This review concerns the MTTase N-terminal domain of the ribosomal protein uS12 methylthiotransferase RimO from Alkaliphilus oremlandii, and a nanobody against it.

Target domain: MNVGFISLGCSKNLVVTEEIIGLFKSNHFNIVNKKEDAEIIVINTCGFIESAKQEAINTILEMAKLKNNKCKYLIVAGCLVQRYKKELEKAIPEVDLFISISEYKQIWKEIENLLD

Starting nanobody, with both chains numbered sequentially as shown: QVQLQESGGGLVQAGGSLRLSCAASGGISLDNGIAWFRQAPGKAREFAAGINVDLDYTDYEDSVKGRFTISRDNAKNTMYLQMNSLKPEDTAVYYCAAAEKDPHSLYFEESKFDYWGKGTQVTVSS

All the structures and binding outcomes described here were computed by a model; none was measured in a laboratory.

The first variant carried D54->K/H104->F. In the parent sequence, here the starting nanobody, D54 in CDR2 packed against the target's E87, and H104 in CDR3 packed against the target's K90. Once D54->K/H104->F was introduced, the binder was predicted to become a tighter one, by a clear margin. F104 now packed on the target's E87, K90 and A91, while K54 only grazed E87. Replacing an acid near E87 with a base probably eased a charge clash, and the phenylalanine offered more nonpolar surface, but the two effects were not separated. Both edits were carried forward.

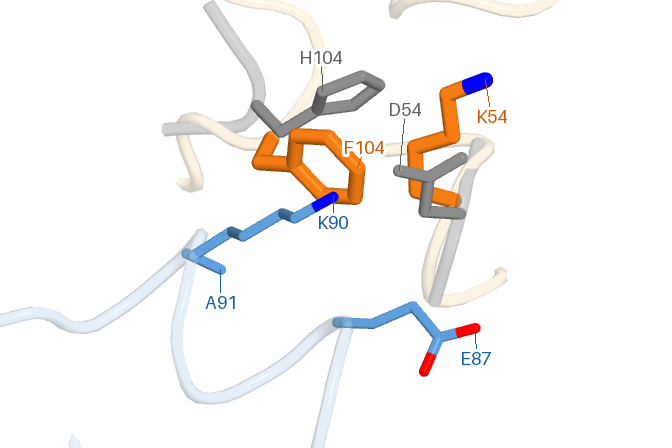
Close-up of H104->F and D54->K near the target's E87, K90 and A91, with the old side chains gray, the new ones orange and the target's residues blue. Each close-up shows one of several predicted models, with close polar atoms joined by dashes; the text follows the consensus of the predictions, so the two can differ.

K54->E/D102->F came next. K54 made only light contact with the target's E87, and D102 in CDR3 had no lasting contact with the target. Carrying K54->E/D102->F, the binder was probably much weaker than the running best, and the parent sequence stood. The model did not settle on a binding mode it could trust, so there are no new contacts to interpret. Glutamate at 54 would put a negative charge back near E87, a plausible part of the loss, though the share due to D102->F is unknown.

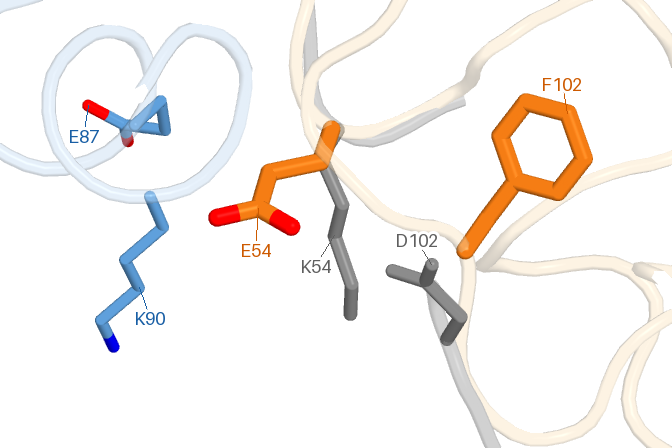
Close-up of K54->E and D102->F, laid onto the earlier design's pose, near the target's E87 and K90.

The D102->F/Y107->R variant was also built from the running best. D102 still lacked a steady partner, while Y107 in CDR3 packed on the target's L61. Toward the target, this variant was predicted to be the weaker binder by a wide margin, so neither edit was kept. Again no reliable placement emerged. The contacts therefore don't explain the result, and neither edit can be singled out.

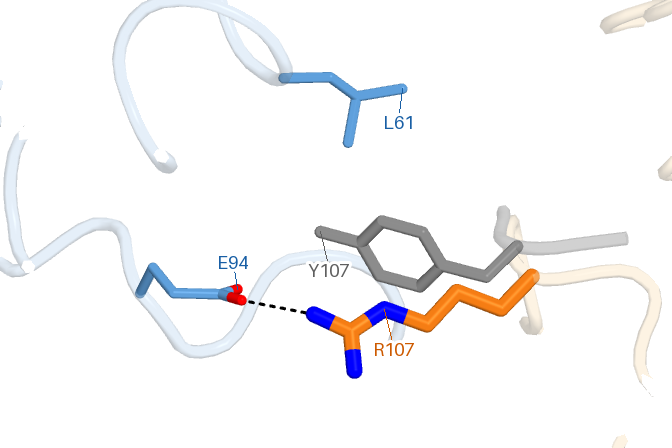
Close-up of Y107->R near the target's L61 and E94.

The following variant held F104->I/L106->M. F104 packed on the target's E87, K90 and A91; L106, also in CDR3, packed on I57, L61, A91 and I92. Had F104->I/L106->M gone ahead, the running best would have remained the better predicted binder, by a plain margin, so the parent sequence was unchanged. I104 only brushed A91. M106 kept L61, A91 and I92 but lost I57, despite gaining a backbone-to-backbone hydrogen bond with A91. The likeliest reason is the lost aromatic surface at 104, with the methionine's share unresolved.

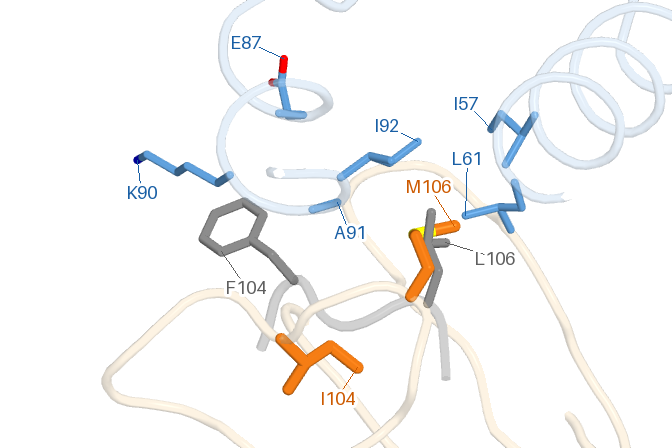
Close-up of L106->M and F104->I near the target's I57, L61, E87, K90, A91 and I92.

D56->Y/L106->R was then evaluated. D56 in CDR2 sat close to the target's E50, a like charge, but also formed a salt bridge with K53 and a backbone hydrogen bond to it. L106 filled its nonpolar patch of I57, L61, A91 and I92. The predicted call was strongly unfavorable, and the parent sequence was kept. No dependable interface was modelled. A charged arginine in place of leucine fits that greasy patch poorly, which may account for much of the loss, but the tyrosine was not tested apart from it.

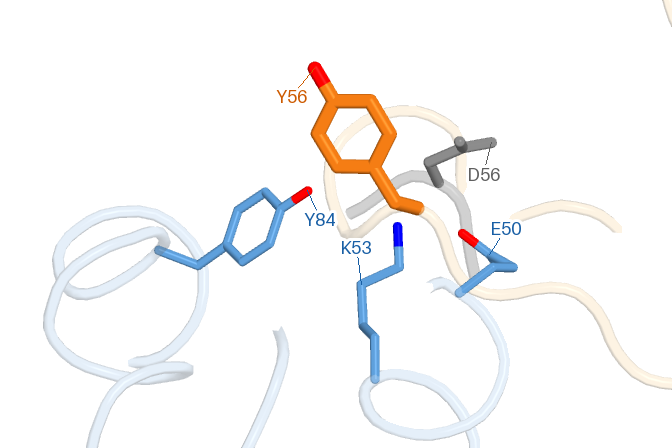
Close-up of D56->Y, laid onto the earlier design's pose, near the target's E50, K53 and Y84.

In the L55->G/F104->W variant, the CDR2 leucine being replaced had packed on the target's I57, Y84, E87 and L88, with its backbone hydrogen-bonded to K53. F104 packed on E87, K90 and A91. Once L55->G/F104->W was introduced, the binder was predicted to become far weaker, and the parent sequence stayed in place. The modelled complex was too uncertain to read contacts from. Glycine has no side chain to replace leucine's packing, a probable contributor; whether tryptophan also hurt cannot be told.

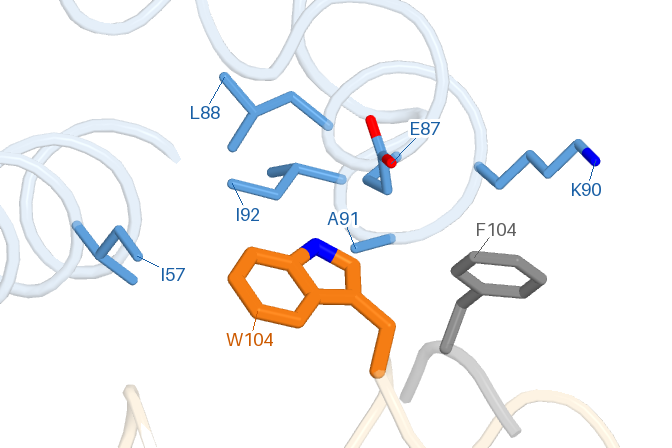
Close-up of F104->W, laid onto the earlier design's pose, near the target's I57, E87, L88, K90, A91 and I92.

S105->V/Y107->R involved two neighboring parts of CDR3. S105 had no steady contact with the target, and Y107 packed on L61. Carrying S105->V/Y107->R, the binder was probably stronger than the running best, by a clear margin. R107 still packed on L61, and its side chain added a salt bridge with the target's E94 and a hydrogen bond to the backbone of A91. These opposite charges probably helped, enough to outlast the loss of D56's contacts with K53 and of L106's packing on L61. V105 touched nothing steadily, so its role is unclear. Both edits were carried forward.

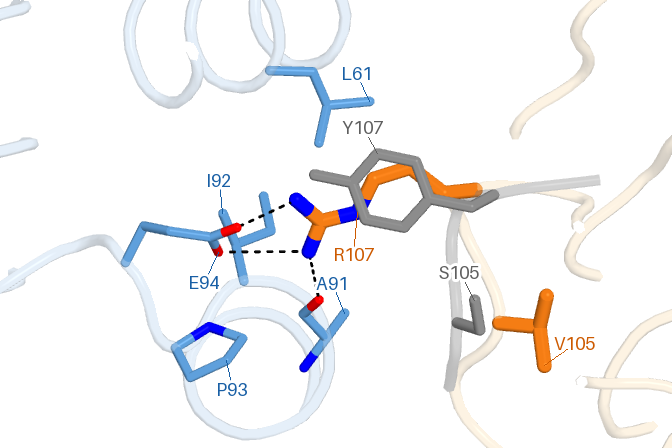
Close-up of Y107->R and S105->V near the target's L61, A91, I92, P93 and E94.

The F104->H/R107->Y variant was built from this updated parent sequence, where F104 packed on the target's E87 and A91, and R107 held L61, E94 and the backbone of A91. Toward the target, it was predicted to be the weaker binder, by a plain margin, so it was not adopted. H104 packed on K90 and A91. Y107 packed on L61 and E94 and hydrogen-bonded to E94, but the salt bridge and the link to A91's backbone were gone. Losing the charge pairing is a likely cause, alongside the smaller, more polar ring at 104.

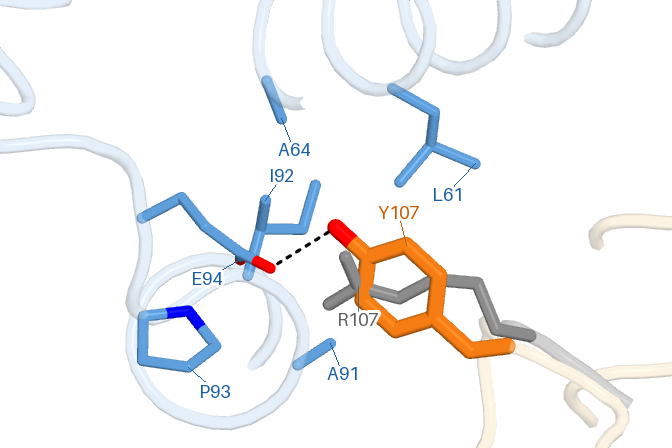
Close-up of R107->Y near the target's L61, A64, A91, I92, P93 and E94.

Next came Y57->Q/L106->E. Y57 in CDR2 packed on the target's Q54 and I57 and hydrogen-bonded to N58, while L106 now packed on A91 and I92. Had Y57->Q/L106->E gone ahead, the running best would have remained much the better predicted binder, and it was retained. No trustworthy arrangement of the two proteins came out of the model. Glutamate puts a charge where a nonpolar side chain had packed, a probable liability, but the loss of the tyrosine ring cannot be excluded.

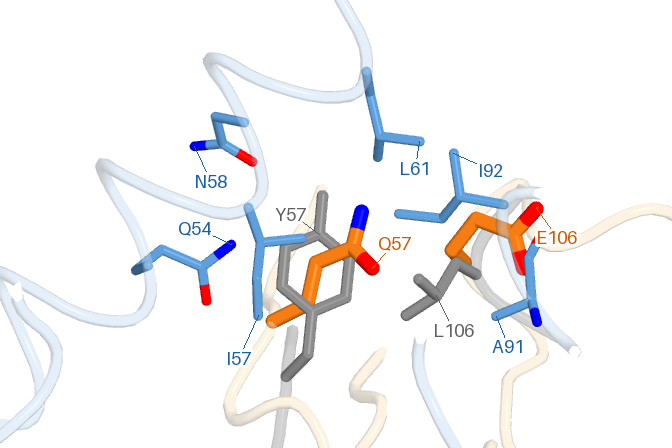
Close-up of Y57->Q and L106->E near the target's Q54, I57, N58, L61, A91 and I92.

K54->F/F104->Q was evaluated from the same parent sequence, in which K54 lightly touched the target's Y84 and F104 packed on E87 and A91. The predicted call was unfavorable, by a plain margin, and neither edit was taken up. F54 made only slight contact with Y84 and E87, and Q104 packed on K90 alone. D56 regained its salt bridge with K53, but R107 no longer packed on L61. Swapping an aromatic ring for a polar amide at 104 probably cost packing that F54 did not restore.

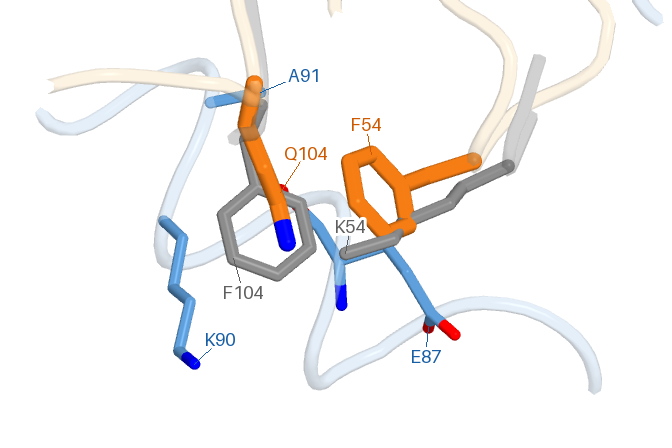
Close-up of F104->Q and K54->F near the target's E87, K90 and A91.

The N52->D/R107->I variant paired a CDR2 residue without lasting target contact with R107, which packed on L61, bridged to E94 and bonded to the backbone of A91. Once N52->D/R107->I was introduced, the binder was predicted to become far weaker, and the parent sequence remained. No usable contacts were modelled. Isoleucine cannot form the salt bridge with E94, which offers a likely reason, although the new acid at 52 was never examined alone.

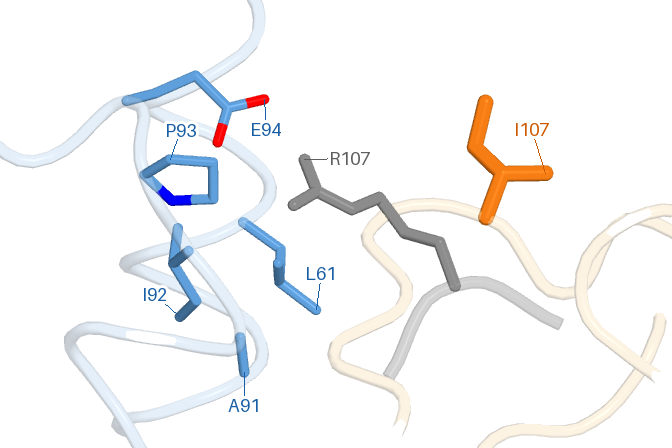
Close-up of R107->I, laid onto the earlier design's pose, near the target's L61, A91, I92, P93 and E94.

L55->D/Y57->F altered two CDR2 contact residues. L55 packed on the target's I57 and Y84 and formed a backbone hydrogen bond to K53; Y57 packed on Q54 and I57 and hydrogen-bonded to N58. Carrying L55->D/Y57->F, the binder was probably much weaker than the running best, so the parent sequence was kept. The model gave no binding mode worth relying on. Aspartate is a poor replacement for leucine's nonpolar packing, and phenylalanine lacks the hydroxyl of tyrosine; either or both could have contributed.

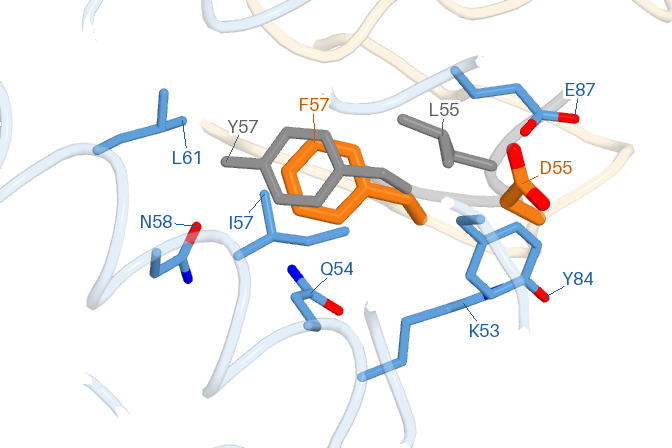
Close-up of Y57->F and L55->D near the target's K53, Q54, I57, N58, L61, Y84 and E87.

The F104->W/R107->H variant was built from the running best, with F104 on the target's E87 and A91, and R107 on L61, E94 and A91's backbone. Toward the target, it was predicted to be the weaker binder by a large margin, and it was set aside. W104 packed on E87, K90 and A91, at least as broad a footprint as before. H107, however, only skimmed L61 and E94. The visible damage was therefore at 107, where the salt bridge disappeared, though a hidden cost of the bulky tryptophan remains possible.

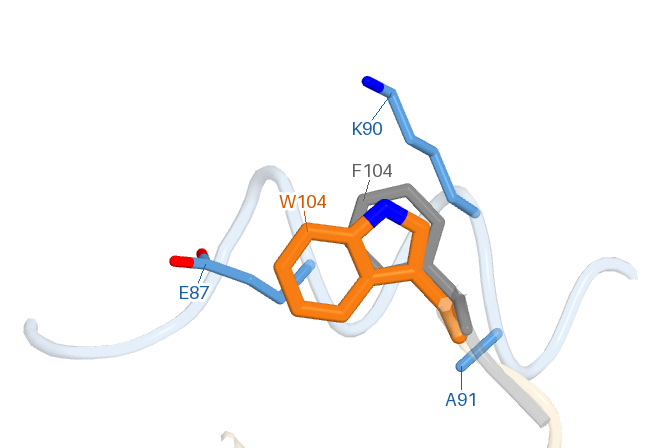
Close-up of F104->W near the target's E87, K90 and A91.

With D56->L/Y57->K, the parent's D56 sat near the like-charged E50 of the target, while Y57 packed on Q54 and I57 and hydrogen-bonded to N58. Had D56->L/Y57->K gone ahead, the running best would have remained the better predicted binder, by a plain margin, and it was kept. L56 packed on E50, and K57 kept all of the tyrosine's listed contacts. But the backbone hydrogen bonds from L55 to K53 and from T58 to Q54 were lost, and F104 moved off A91 onto Y84 and L88. The lost backbone bonds may explain the drop, without showing which edit caused it.

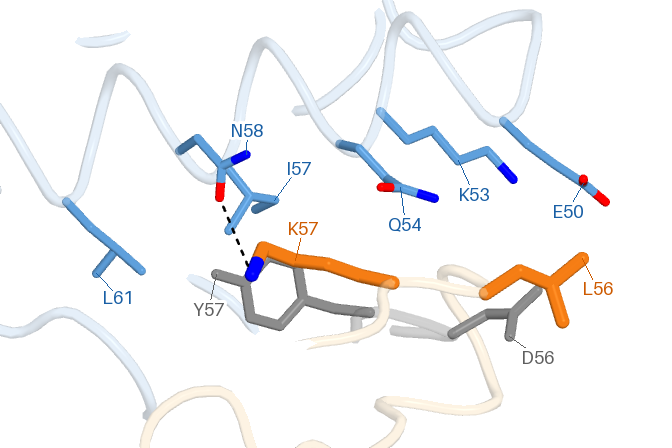
Close-up of Y57->K and D56->L near the target's E50, K53, Q54, I57, N58 and L61.

T58->N/F104->Y was evaluated next. T58 in CDR2 reached the target's Q54 through a backbone hydrogen bond, and F104 packed on E87 and A91. The predicted call was neutral, so the parent sequence was left as it was. N58 kept the backbone bond to Q54, and Y104 packed on E87, K90 and A91. Tyrosine retains the aromatic ring, which probably explains why little changed.

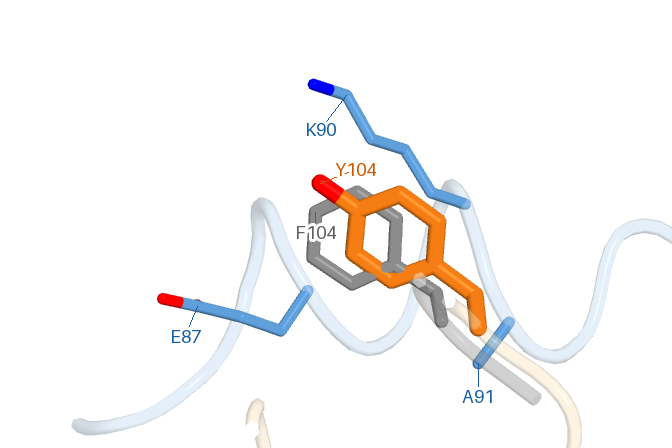
Close-up of F104->Y near the target's E87, K90 and A91.

The Y57->L/R107->K variant replaced the tyrosine that held the target's Q54, I57 and N58, and the arginine that held L61, E94 and A91's backbone. Once Y57->L/R107->K was introduced, the binder was predicted to become far weaker, and neither edit was retained. The whole binder shifted on the target, leaving L57 and K107 without lasting contacts and F104 off A91. Lysine keeps arginine's positive charge, so charge alone was evidently not enough to preserve this interface; the two edits' shares are unresolved.

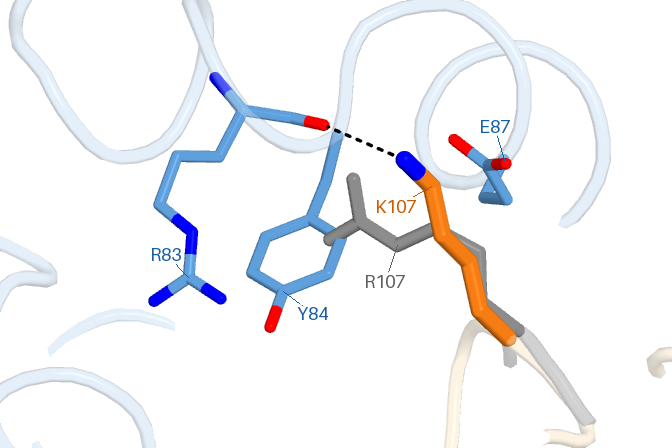
Close-up of R107->K, with the old binder laid onto the new pose, near the target's R83, Y84 and E87.

Y57->H/F104->Y returned to the same tyrosine, with its contacts to Q54, I57 and N58, and to F104 on E87 and A91. Carrying Y57->H/F104->Y, the binder was probably weaker than the running best, by a plain margin, so the parent sequence stood. H57 packed on Q54 and I57 and hydrogen-bonded to Q54 instead of N58; Y104 covered E87, K90 and A91. Since F104->Y had been neutral alongside T58->N, the smaller ring at 57 is the likelier culprit, though not a proven one.

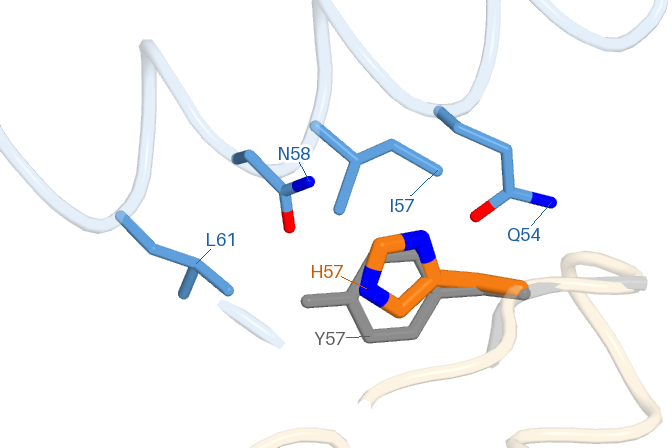
Close-up of Y57->H near the target's Q54, I57, N58 and L61.

The D56->P/D102->F variant was built from the same parent sequence. D56 lay close to the target's E50, like charge near like charge, and D102 had no steady contact. Toward the target, it was predicted to be the stronger binder by a large margin, and both edits were adopted. P56 packed on E50, and F104 exchanged A91 for Y84. Removing a negative charge beside E50 probably helped. F102 still made no lasting contact, so its contribution is unexplained.

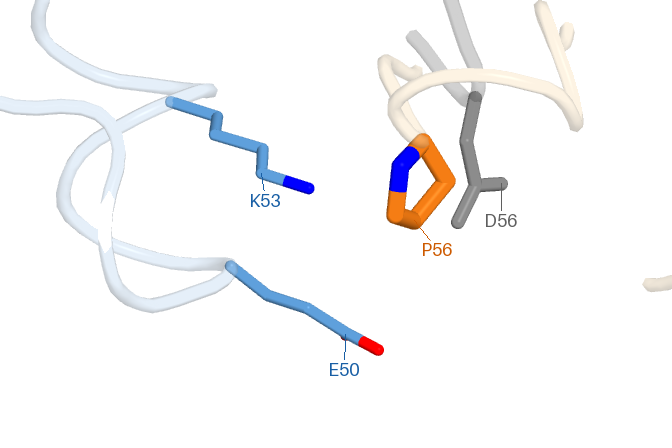
Close-up of D56->P near the target's E50 and K53.

That last variant was the overall best, predicted to be far stronger than the starting nanobody. It combines D54->K, D56->P, D102->F, H104->F, S105->V and Y107->R.

Final nanobody: QVQLQESGGGLVQAGGSLRLSCAASGGISLDNGIAWFRQAPGKAREFAAGINVKLPYTDYEDSVKGRFTISRDNAKNTMYLQMNSLKPEDTAVYYCAAAEKFPFVLRFEESKFDYWGKGTQVTVSS

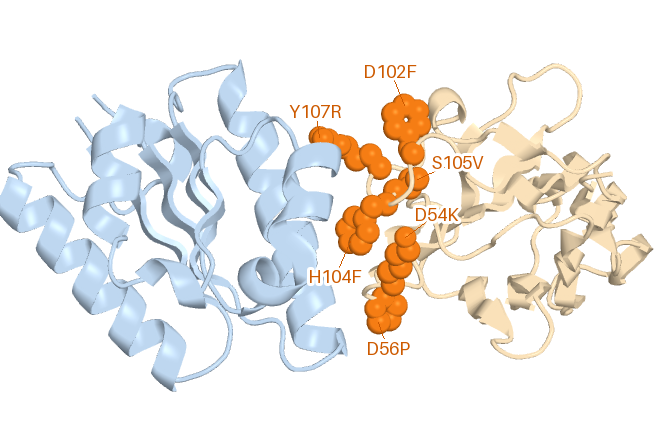
The whole final complex, with the target pale blue, the binder pale orange and the side chains that differ from the start shown as orange spheres.

For this target, the predictions favor a binder that pairs nonpolar packing with a few well-placed polar contacts. In CDR2, they favor leucine at 55, against the target's I57 and Y84; glycine and aspartate there appeared only in much weaker variants. Tyrosine at 57 suits Q54, I57 and N58, and all five replacements came in losing pairs, even where lysine kept the contacts. Near the acidic E50 and E87, the better designs had proline at 56 and lysine at 54 rather than acids, though each arrived with a partner edit.

In CDR3, position 104 favors an aromatic ring, with phenylalanine the safest choice and tyrosine apparently tolerated; tryptophan appeared only in failing pairs. Position 106 favors leucine against I57, A91 and I92, and charged residues there are best avoided. Position 107 favors arginine, which can pack on L61 while reaching E94 and the backbone of A91; tyrosine, histidine, isoleucine and lysine all lost ground in their pairs. Context matters too: Y107->R and D102->F failed together early on, yet both belong to the final design. Phenylalanine at 102 and valine at 105 are therefore best kept as parts of this combination, not treated as general rules.